# Refining a minibinder against a GatB/YqeY domain protein

The starting design was an 88-residue minibinder that laid two helices against a mostly helical surface of a GatB/YqeY domain-containing protein from Pseudobacteriovorax antillogorgiicola. All structures and binding outcomes described here were computed, not measured.

Target sequence: MSLMEQIKGDLKDAMKAKDKFKTQVLRMVLSEFNYANTAPNAEGDDQMALKVLSSYHKRLVKSLDDYPEGDRRNDIQKEVALVALYLPAKVGAREVEAAIDKLFADTEERQFGVLMKSLMKQFGQKADGKLISTALKKRLGE

Starting binder: MRRRRRLSKEDERLSNELISIIFRIARQAYRRDRELSDEAFEYYDEAIFVEDLEEIIRIIREFKRKFRGFDISFLRGRARELFERLLR

Folding the sequences together gives this model.
Amino acid sequence: MSLMEQIKGDLKDAMKAKDKFKTQVLRMVLSEFNYANTAPNAEGDDQMALKVLSSYHKRLVKSLDDYPEGDRRNDIQKEVALVALYLPAKVGAREVEAAIDKLFADTEERQFGVLMKSLMKQFGQKADGKLISTALKKRLGE
Amino acid sequence: MRRRRRLSKEDERLSNELISIIFRIARQAYRRDRELSDEAFEYYDEAIFVEDLEEIIRIIREFKRKFRGFDISFLRGRARELFERLLR
Repeated sequence: MSLMEQIKGDLKDAMKAKDKFKTQVLRMVLSEFNYANTAPNAEGDDQMALKVLSSYHKRLVKSLDDYPEGDRRNDIQKEVALVALYLPAKVGAREVEAAIDKLFADTEERQFGVLMKSLMKQFGQKADGKLISTALKKRLGE
Repeated sequence: MRRRRRLSKEDERLSNELISIIFRIARQAYRRDRELSDEAFEYYDEAIFVEDLEEIIRIIREFKRKFRGFDISFLRGRARELFERLLR
């Protein structure tokens, strides 16, 4: 079952349960998928859906910076937690450090920006950018 | 000849465009009229579970008919063109 089909099913279940908060969150997620799928070269596969969902999740997390403690912030935190249930498990520091070791063995490049771009491309949605950047800075001696 | 099962890639794209129009109107209508926004989301909910392009077109035509006095100036580009052309 595709990610989009799973979320559609969960939306139907949330509507039956009269869960207004979950219903609205899943409507928002599906609208992001539908909009992305309007692009001429959209593949419409789970990889694209996962990229869209991860981007939406990141935007929600960043938006917390704009809200002090209160009901609005709590609602955004609940939305973040709900969306995260559909994202794959993240790799940990051990896997990131191993990838950095391999990259250092495979190239003499040592500029942070170049290496960071390569690691971000390698891990995609499976690794936290902060985890990668922290591990890379440590290895570079920063 | 009758086709009622699977959408072509072009039909899927058109379906997604039409569903997206309903969502965009419902979302932007919230700032102007919450009751209207709630009604538009009911159409959105109906449309996302339909896989037949002709049924989606029927849903959005009824949506457009019911929302006749609605200001669509916030629609832009292709979405506006589809809303005005396909659903006249």

On the binder's first helix, Arg13 and Glu17 rested on target Thr38, Asn16 on target Asn37, and Phe23 on target Met28 and Ser31. On the second, Phe41, Tyr44 and Asp45 gathered around target Arg27, while Ile48 and Phe49 lay by target Lys8. Each round made substitutions in the parent sequence, meaning the best binder so far.

Round 1. The substitutions were glutamate 17 to valine and phenylalanine 49 to arginine. Glu17 had touched target Thr38, and Phe49 target Lys8, Leu11 and Lys12. The variant ranked lower and could not be placed reliably on the target. Arginine may have been repelled by the two lysines, though neither change was tested alone.

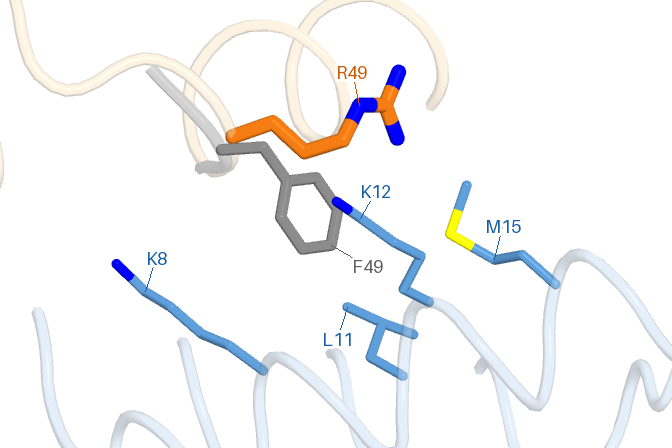
Phenylalanine 49 to arginine, overlaid on the parent's pose near target Lys8 and Lys12, with the old side chain gray, the new one orange and target residues blue. Here and below, any dashes link polar atoms that lie close in one sampled model; only those that persist from model to model count as bonds in the text.

Round 2. Glutamate 17 to alanine and phenylalanine 49 to leucine revisited those sites, joined by tyrosine 44 to phenylalanine. Tyr44 had hydrogen-bonded to the backbone of target Arg27 and Ser31. This design ranked higher and became the parent sequence. Phe44 packed against both residues, Leu49 met target Lys8 and Lys12, and Ala17 only grazed target Thr38. Binder Asn16, Ile19 and Ser20 all gained contact with target Asn34, suggesting that the three smaller side chains together let the helices settle better.

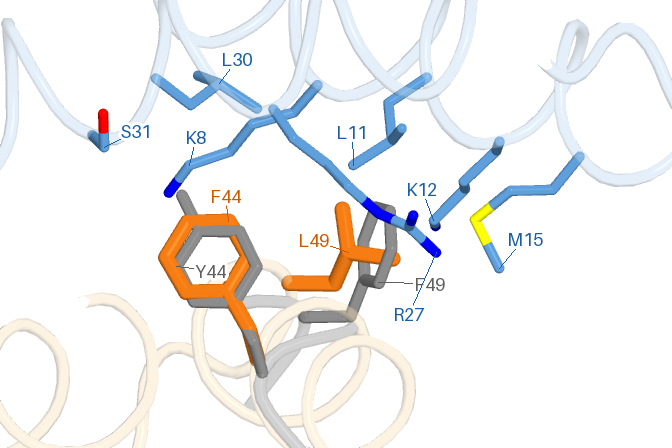
Tyrosine 44 to phenylalanine and phenylalanine 49 to leucine, with target Lys8, Lys12, Arg27 and Ser31.

Round 3. Arginine 13 to lysine was paired with leucine 49 to tyrosine. Arg13 had leaned on target Pro40, and Leu49 on target Lys8 and Lys12. The pair was predicted to impair binding greatly. Both new residues hydrogen-bonded to the target's backbone, but the three recently gained contacts with target Asn34 vanished, which may have outweighed the new bonds.

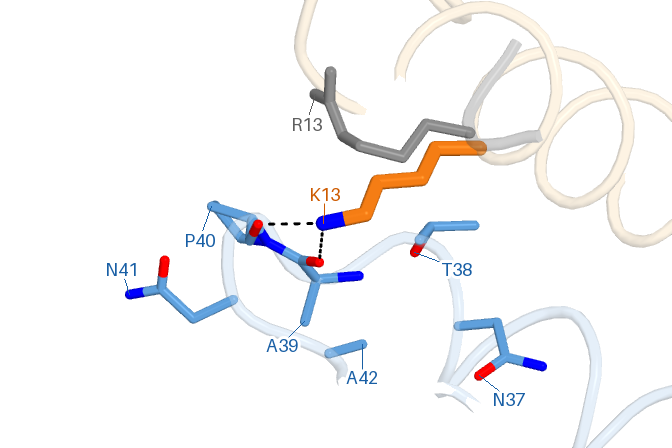
Arginine 13 to lysine, with target Thr38, Ala39 and Pro40.

Round 4. This round combined lysine 9 to arginine, phenylalanine 23 to lysine and leucine 49 to alanine. Lys9 had brushed target Glu43, Phe23 had covered target Arg27, Met28 and Ser31, and Leu49 had met the two target lysines. The variant ranked far lower, with no dependable pose. A positive charge beside target Arg27 and lost packing at position 49 were both plausible causes.

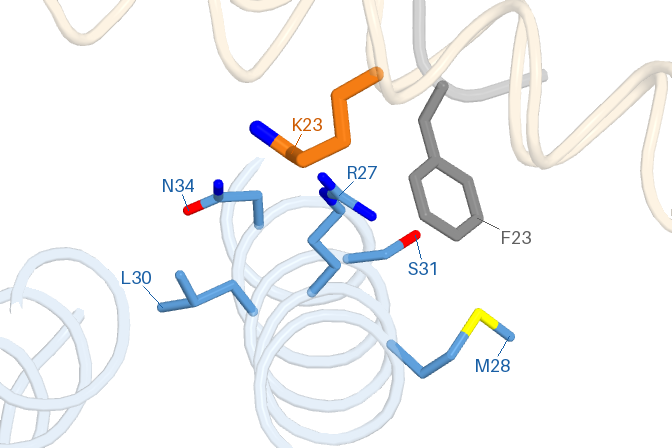
Phenylalanine 23 to lysine, with target Arg27, Met28 and Ser31.

Round 5. The changes were asparagine 16 to isoleucine, phenylalanine 23 to tryptophan and phenylalanine 44 to methionine. Asn16 had engaged target Asn34 and Asn37, while both rings lay on target Arg27 and Ser31. Predicted binding was severely impaired, and no convincing complex emerged. Losing a polar side chain while reshaping two packing residues probably spoiled the fit.

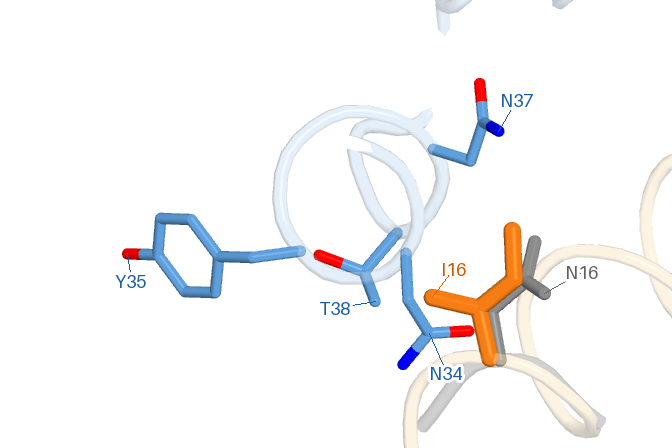
Asparagine 16 to isoleucine, overlaid on the parent's pose near target Asn34 and Asn37.

Round 6. Serine 20 to valine came with phenylalanine 23 to histidine. Ser20 had hydrogen-bonded to target Asn34, and Phe23 had covered target Arg27, Met28 and Ser31. The design ranked higher, and both substitutions were carried forward. Val20 packed against target Asn34 and Tyr35, His23 kept the old ring's partners, and binder Asn16 exchanged its backbone hydrogen bond to target Asn34 for a side-chain one. Added nonpolar packing may have helped, but the credit could not be divided.

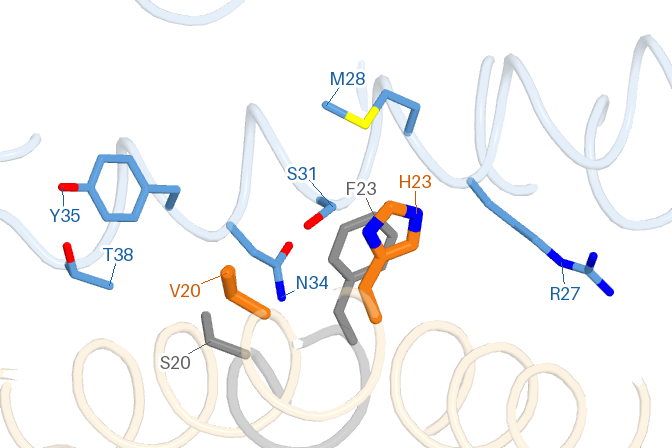
Serine 20 to valine and phenylalanine 23 to histidine, with target Met28, Ser31, Asn34 and Tyr35.

Round 7. Phenylalanine 44 to valine and aspartate 45 to glutamate altered two partners of target Arg27. Phe44 had rested on it, and Asp45 had formed a salt bridge with it while touching target Met15. The result ranked far lower and lacked a reliable pose. Valine probably covered too little surface, and glutamate's extra length may have misplaced the charge.

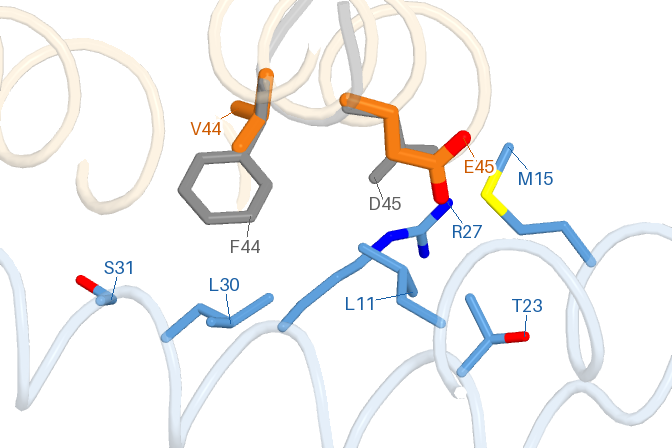
Phenylalanine 44 to valine and aspartate 45 to glutamate, overlaid on the parent's pose near target Met15 and Arg27.

Round 8. Next came arginine 24 to aspartate and phenylalanine 44 to isoleucine. Arg24 had skimmed target Tyr35, whereas Phe44 sat against target Arg27 and Ser31. These substitutions were predicted to impair binding sharply, and the binder's placement became uncertain. A branched side chain may have been a poor stand-in for the flat ring, although the charge reversal could also have mattered.

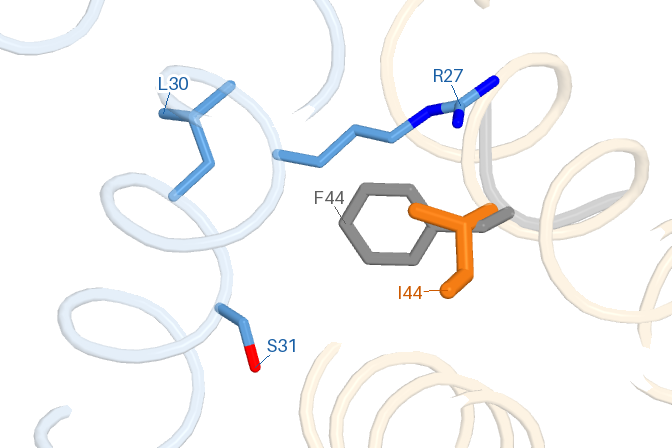
Phenylalanine 44 to isoleucine, with target Arg27, Leu30 and Ser31.

Round 9. The binder's own arginine 27 was changed to leucine, and phenylalanine 44 to valine. The arginine had just reached target Met28, and the ring had lain on target Arg27 and Ser31. The variant ranked far lower. Leu27 packed against target Met28, but Val44 scarcely reached target Arg27, and binder Asn16 lost its hydrogen bond. This again suggested a need for the ring.

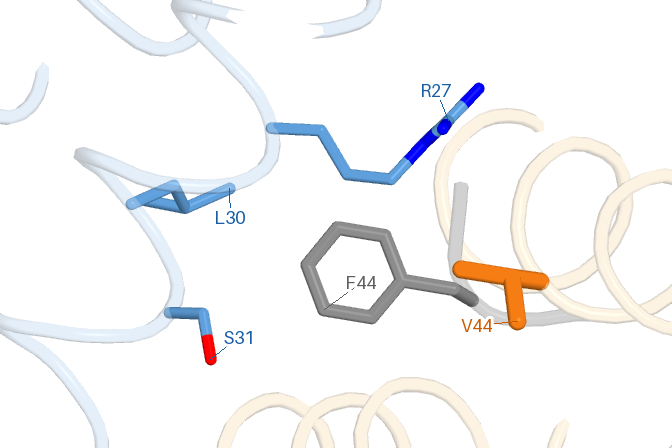
Phenylalanine 44 to valine, with target Arg27, Leu30 and Ser31.

Round 10. The substitutions were arginine 13 to tyrosine, isoleucine 48 to tyrosine and leucine 49 to glutamate. The old residues had touched target Thr38 and Pro40, Lys8 and Leu30, and Lys8 and Lys12, respectively. The design ranked far lower, and its pose shifted. Tyr13 touched target Thr38 and Tyr48 hydrogen-bonded to target Lys8, but Glu49 found no lasting partner. An opposite charge apparently could not replace packing against the lysines.

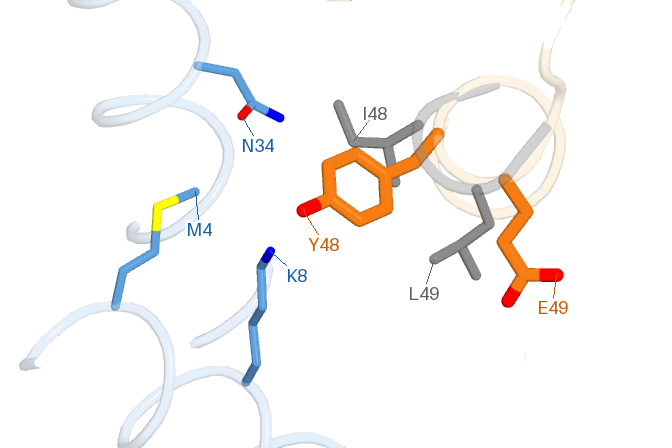
Isoleucine 48 to tyrosine and leucine 49 to glutamate, with the parent overlaid on the new pose near target Met4, Lys8 and Asn34.

Round 11. Valine 20 to serine, histidine 23 to phenylalanine and phenylalanine 44 to tyrosine restored three starting residues. Val20 had touched target Asn34 and Tyr35, and both rings target Arg27 and Ser31. Predicted binding was greatly impaired. Phe23 kept the same partners, but Ser20 made only glancing contacts, Tyr44 no longer packed against target Ser31, and binder Asn16 lost its hydrogen bond. The two hydroxyls may have suited these sites less than nonpolar surfaces did.

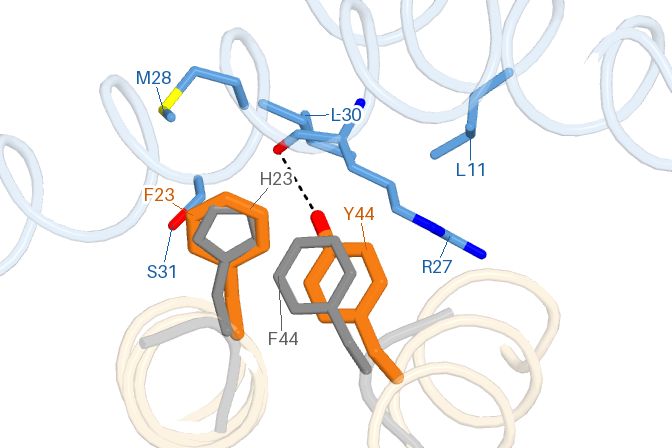
Histidine 23 to phenylalanine and phenylalanine 44 to tyrosine, with target Arg27, Met28 and Ser31.

Round 12. Aspartate 45 to isoleucine, isoleucine 48 to methionine and leucine 49 to glutamine changed a stretch that had contacted target Lys8, Lys12, Met15, Arg27 and Leu30. The variant ranked far lower, without a trustworthy pose. Removing the salt bridge to target Arg27 was one likely contributor.

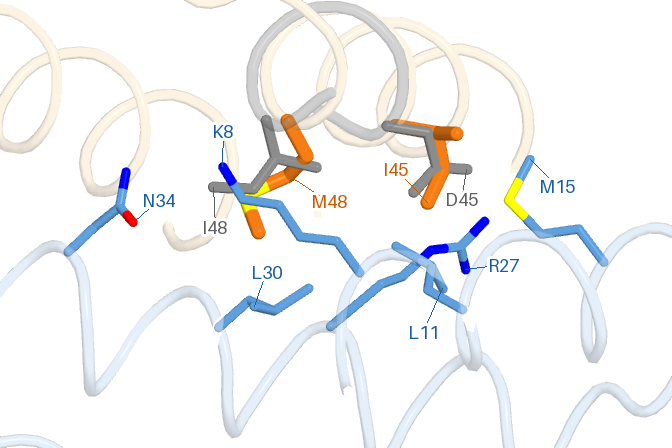
Aspartate 45 to isoleucine and isoleucine 48 to methionine, overlaid on the parent's pose near target Met15, Arg27 and Leu30.

Round 13. Leucine 49 to isoleucine was tested alone, at the contact with target Lys8 and Lys12. It ranked lower. Ile49 kept only target Lys12, although binder Ile48 picked up packing on target Lys8 and other contacts appeared elsewhere. Because the two side chains are the same size, the position of the branch probably mattered.

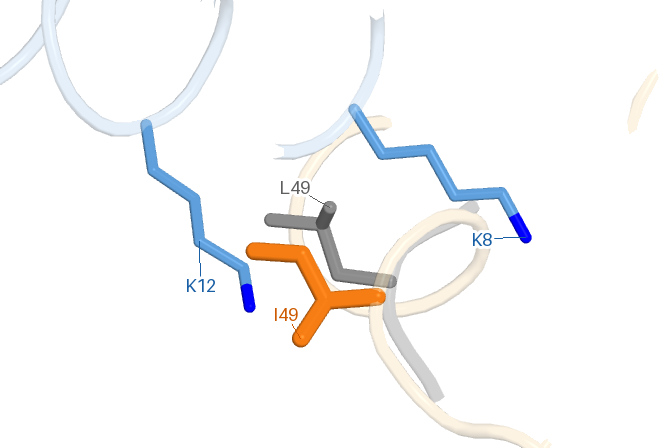
Leucine 49 to isoleucine, with target Lys8 and Lys12.

Round 14. Phenylalanine 41 to glutamine accompanied aspartate 45 to tyrosine. Both old residues had engaged target Arg27, one through packing and the other through charge. The combination was predicted to impair binding heavily and gave no well-defined complex, plausibly because that arginine lost two kinds of support at once.

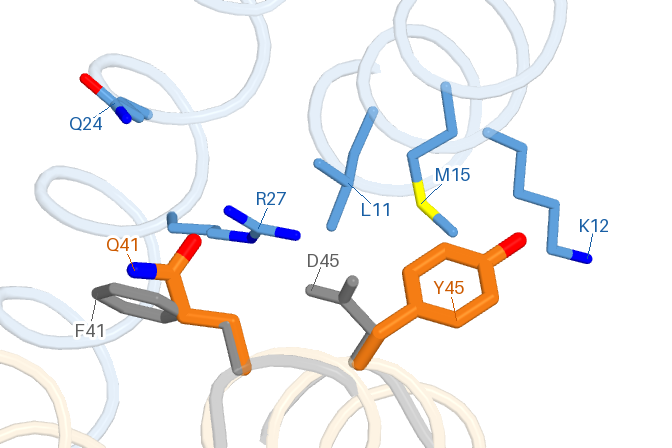
Phenylalanine 41 to glutamine and aspartate 45 to tyrosine, overlaid on the parent's pose near target Met15, Gln24 and Arg27.

Round 15. This round tried arginine 24 to asparagine, phenylalanine 41 to leucine and leucine 49 to alanine. Their respective target partners had been Tyr35 (lightly), Arg27, and the two lysines. The design ranked lower. Leu41 still lay against target Arg27, but Asn24 and Ala49 made no consistent contact. Alanine was probably too short to reach the lysines.

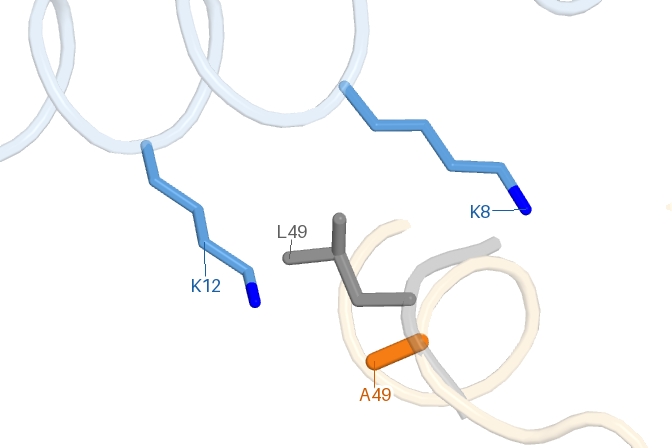
Leucine 49 to alanine, with target Lys8 and Lys12.

Round 16. Valine 20 to threonine swapped a methyl group for a hydroxyl against target Asn34 and Tyr35. This single substitution ranked far lower. Thr20 stayed on target Tyr35 and hydrogen-bonded to its backbone, but target Asn34 lost both that residue's packing and its bond to binder Asn16. With shape nearly unchanged, polarity was the likely problem.

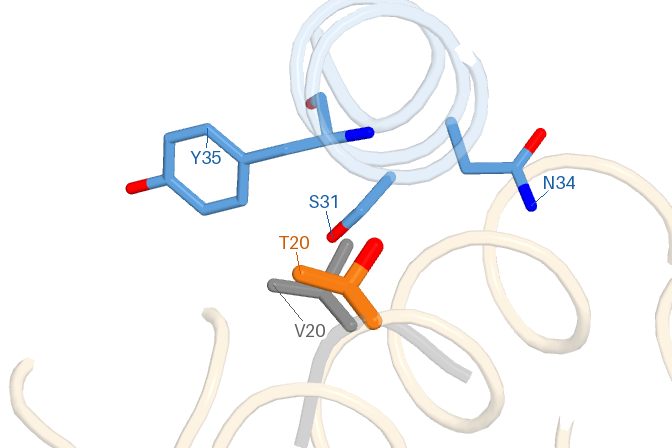
Valine 20 to threonine, with target Ser31, Asn34 and Tyr35.

Round 17. Alanine 17 to lysine and arginine 24 to histidine joined aspartate 45 to glutamate. The first two sites had lightly touched target Thr38 and Tyr35, while Asp45 paired with target Arg27. The variant ranked far lower and could not be positioned with confidence. As in round 7, glutamate may have been too long, but its effect was not isolated.

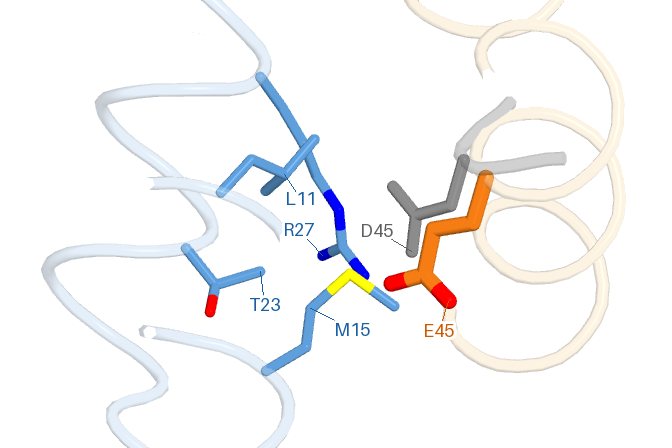
Aspartate 45 to glutamate, overlaid on the parent's pose near target Met15 and Arg27.

Round 18. Glutamine 28 to lysine changed a first-helix residue with no persistent target contact. It was predicted to improve binding and entered the parent sequence. Lys28 had no steady partner either, though binder Leu49 gained packing against target Leu11. The contacts offered no direct explanation.

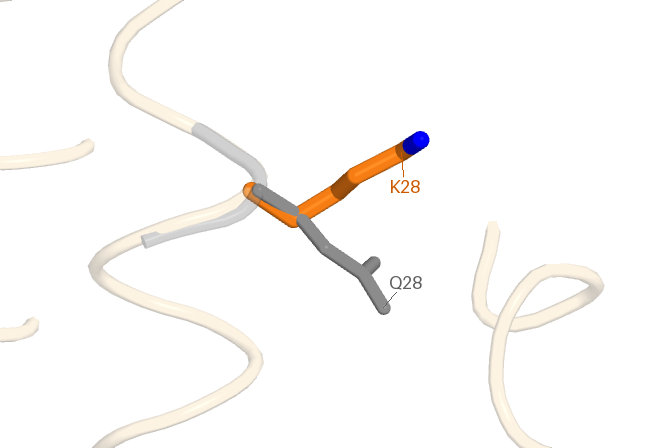
Glutamine 28 to lysine, with no target residue near enough to draw.

Round 19. The substitutions were arginine 27 to methionine, leucine 49 to phenylalanine and arginine 76 to proline. Binder Arg27 had rested on target Met28 and Leu49 on target Lys8, Leu11 and Lys12, while Arg76, in a loop, had no regular partner. The variant ranked about level and was not kept. Met27 and Phe49 preserved those contacts, Phe49 added target Met15, and Pro76 stayed unengaged. Both interface sites seemed to tolerate these alternatives.

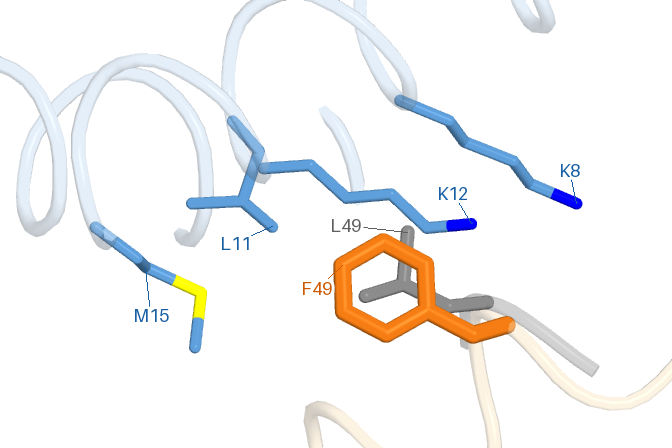
Leucine 49 to phenylalanine, with target Lys8, Leu11, Lys12 and Met15.

The best design came from round 18 and ranked far higher than the start, with a confidently predicted interface. It carried Ala17, Val20, His23, Lys28, Phe44 and Leu49.

Final binder: MRRRRRLSKEDERLSNALIVIIHRIARKAYRRDRELSDEAFEYFDEAILVEDLEEIIRIIREFKRKFRGFDISFLRGRARELFERLLR

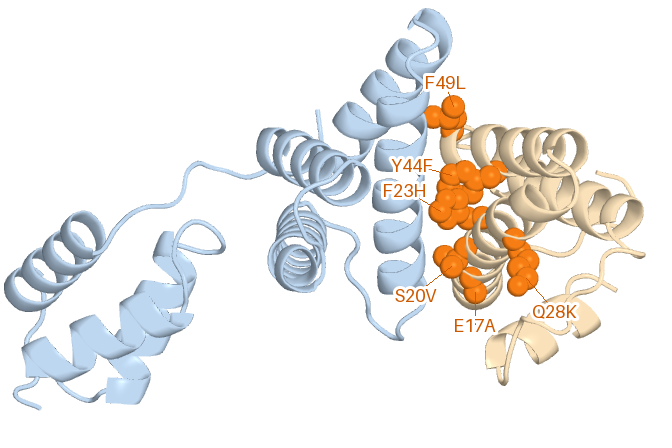
The final complex, with the target pale blue, the binder pale orange and side chains changed from the start as orange spheres.

The predictions favored a binder that surrounds target Arg27 with rings at positions 23, 41 and 44 and an aspartate at 45. Every variant that replaced Asp45 or removed the ring at 44 ranked far lower, though always alongside other substitutions. Target Asn34 and Tyr35 were best served by nonpolar Val20, with binder Asn16 nearby and binder Arg13 reaching target Thr38 and Pro40. At the other end, Ile48 made a backbone hydrogen bond to target Lys8, and position 49 suited leucine, or perhaps phenylalanine, against target Leu11 and the long stems of the two lysines. The predictions argued against a hydroxyl at 20 and isoleucine at 49, and less directly against lysine at 23 and small, polar or charged residues at 49.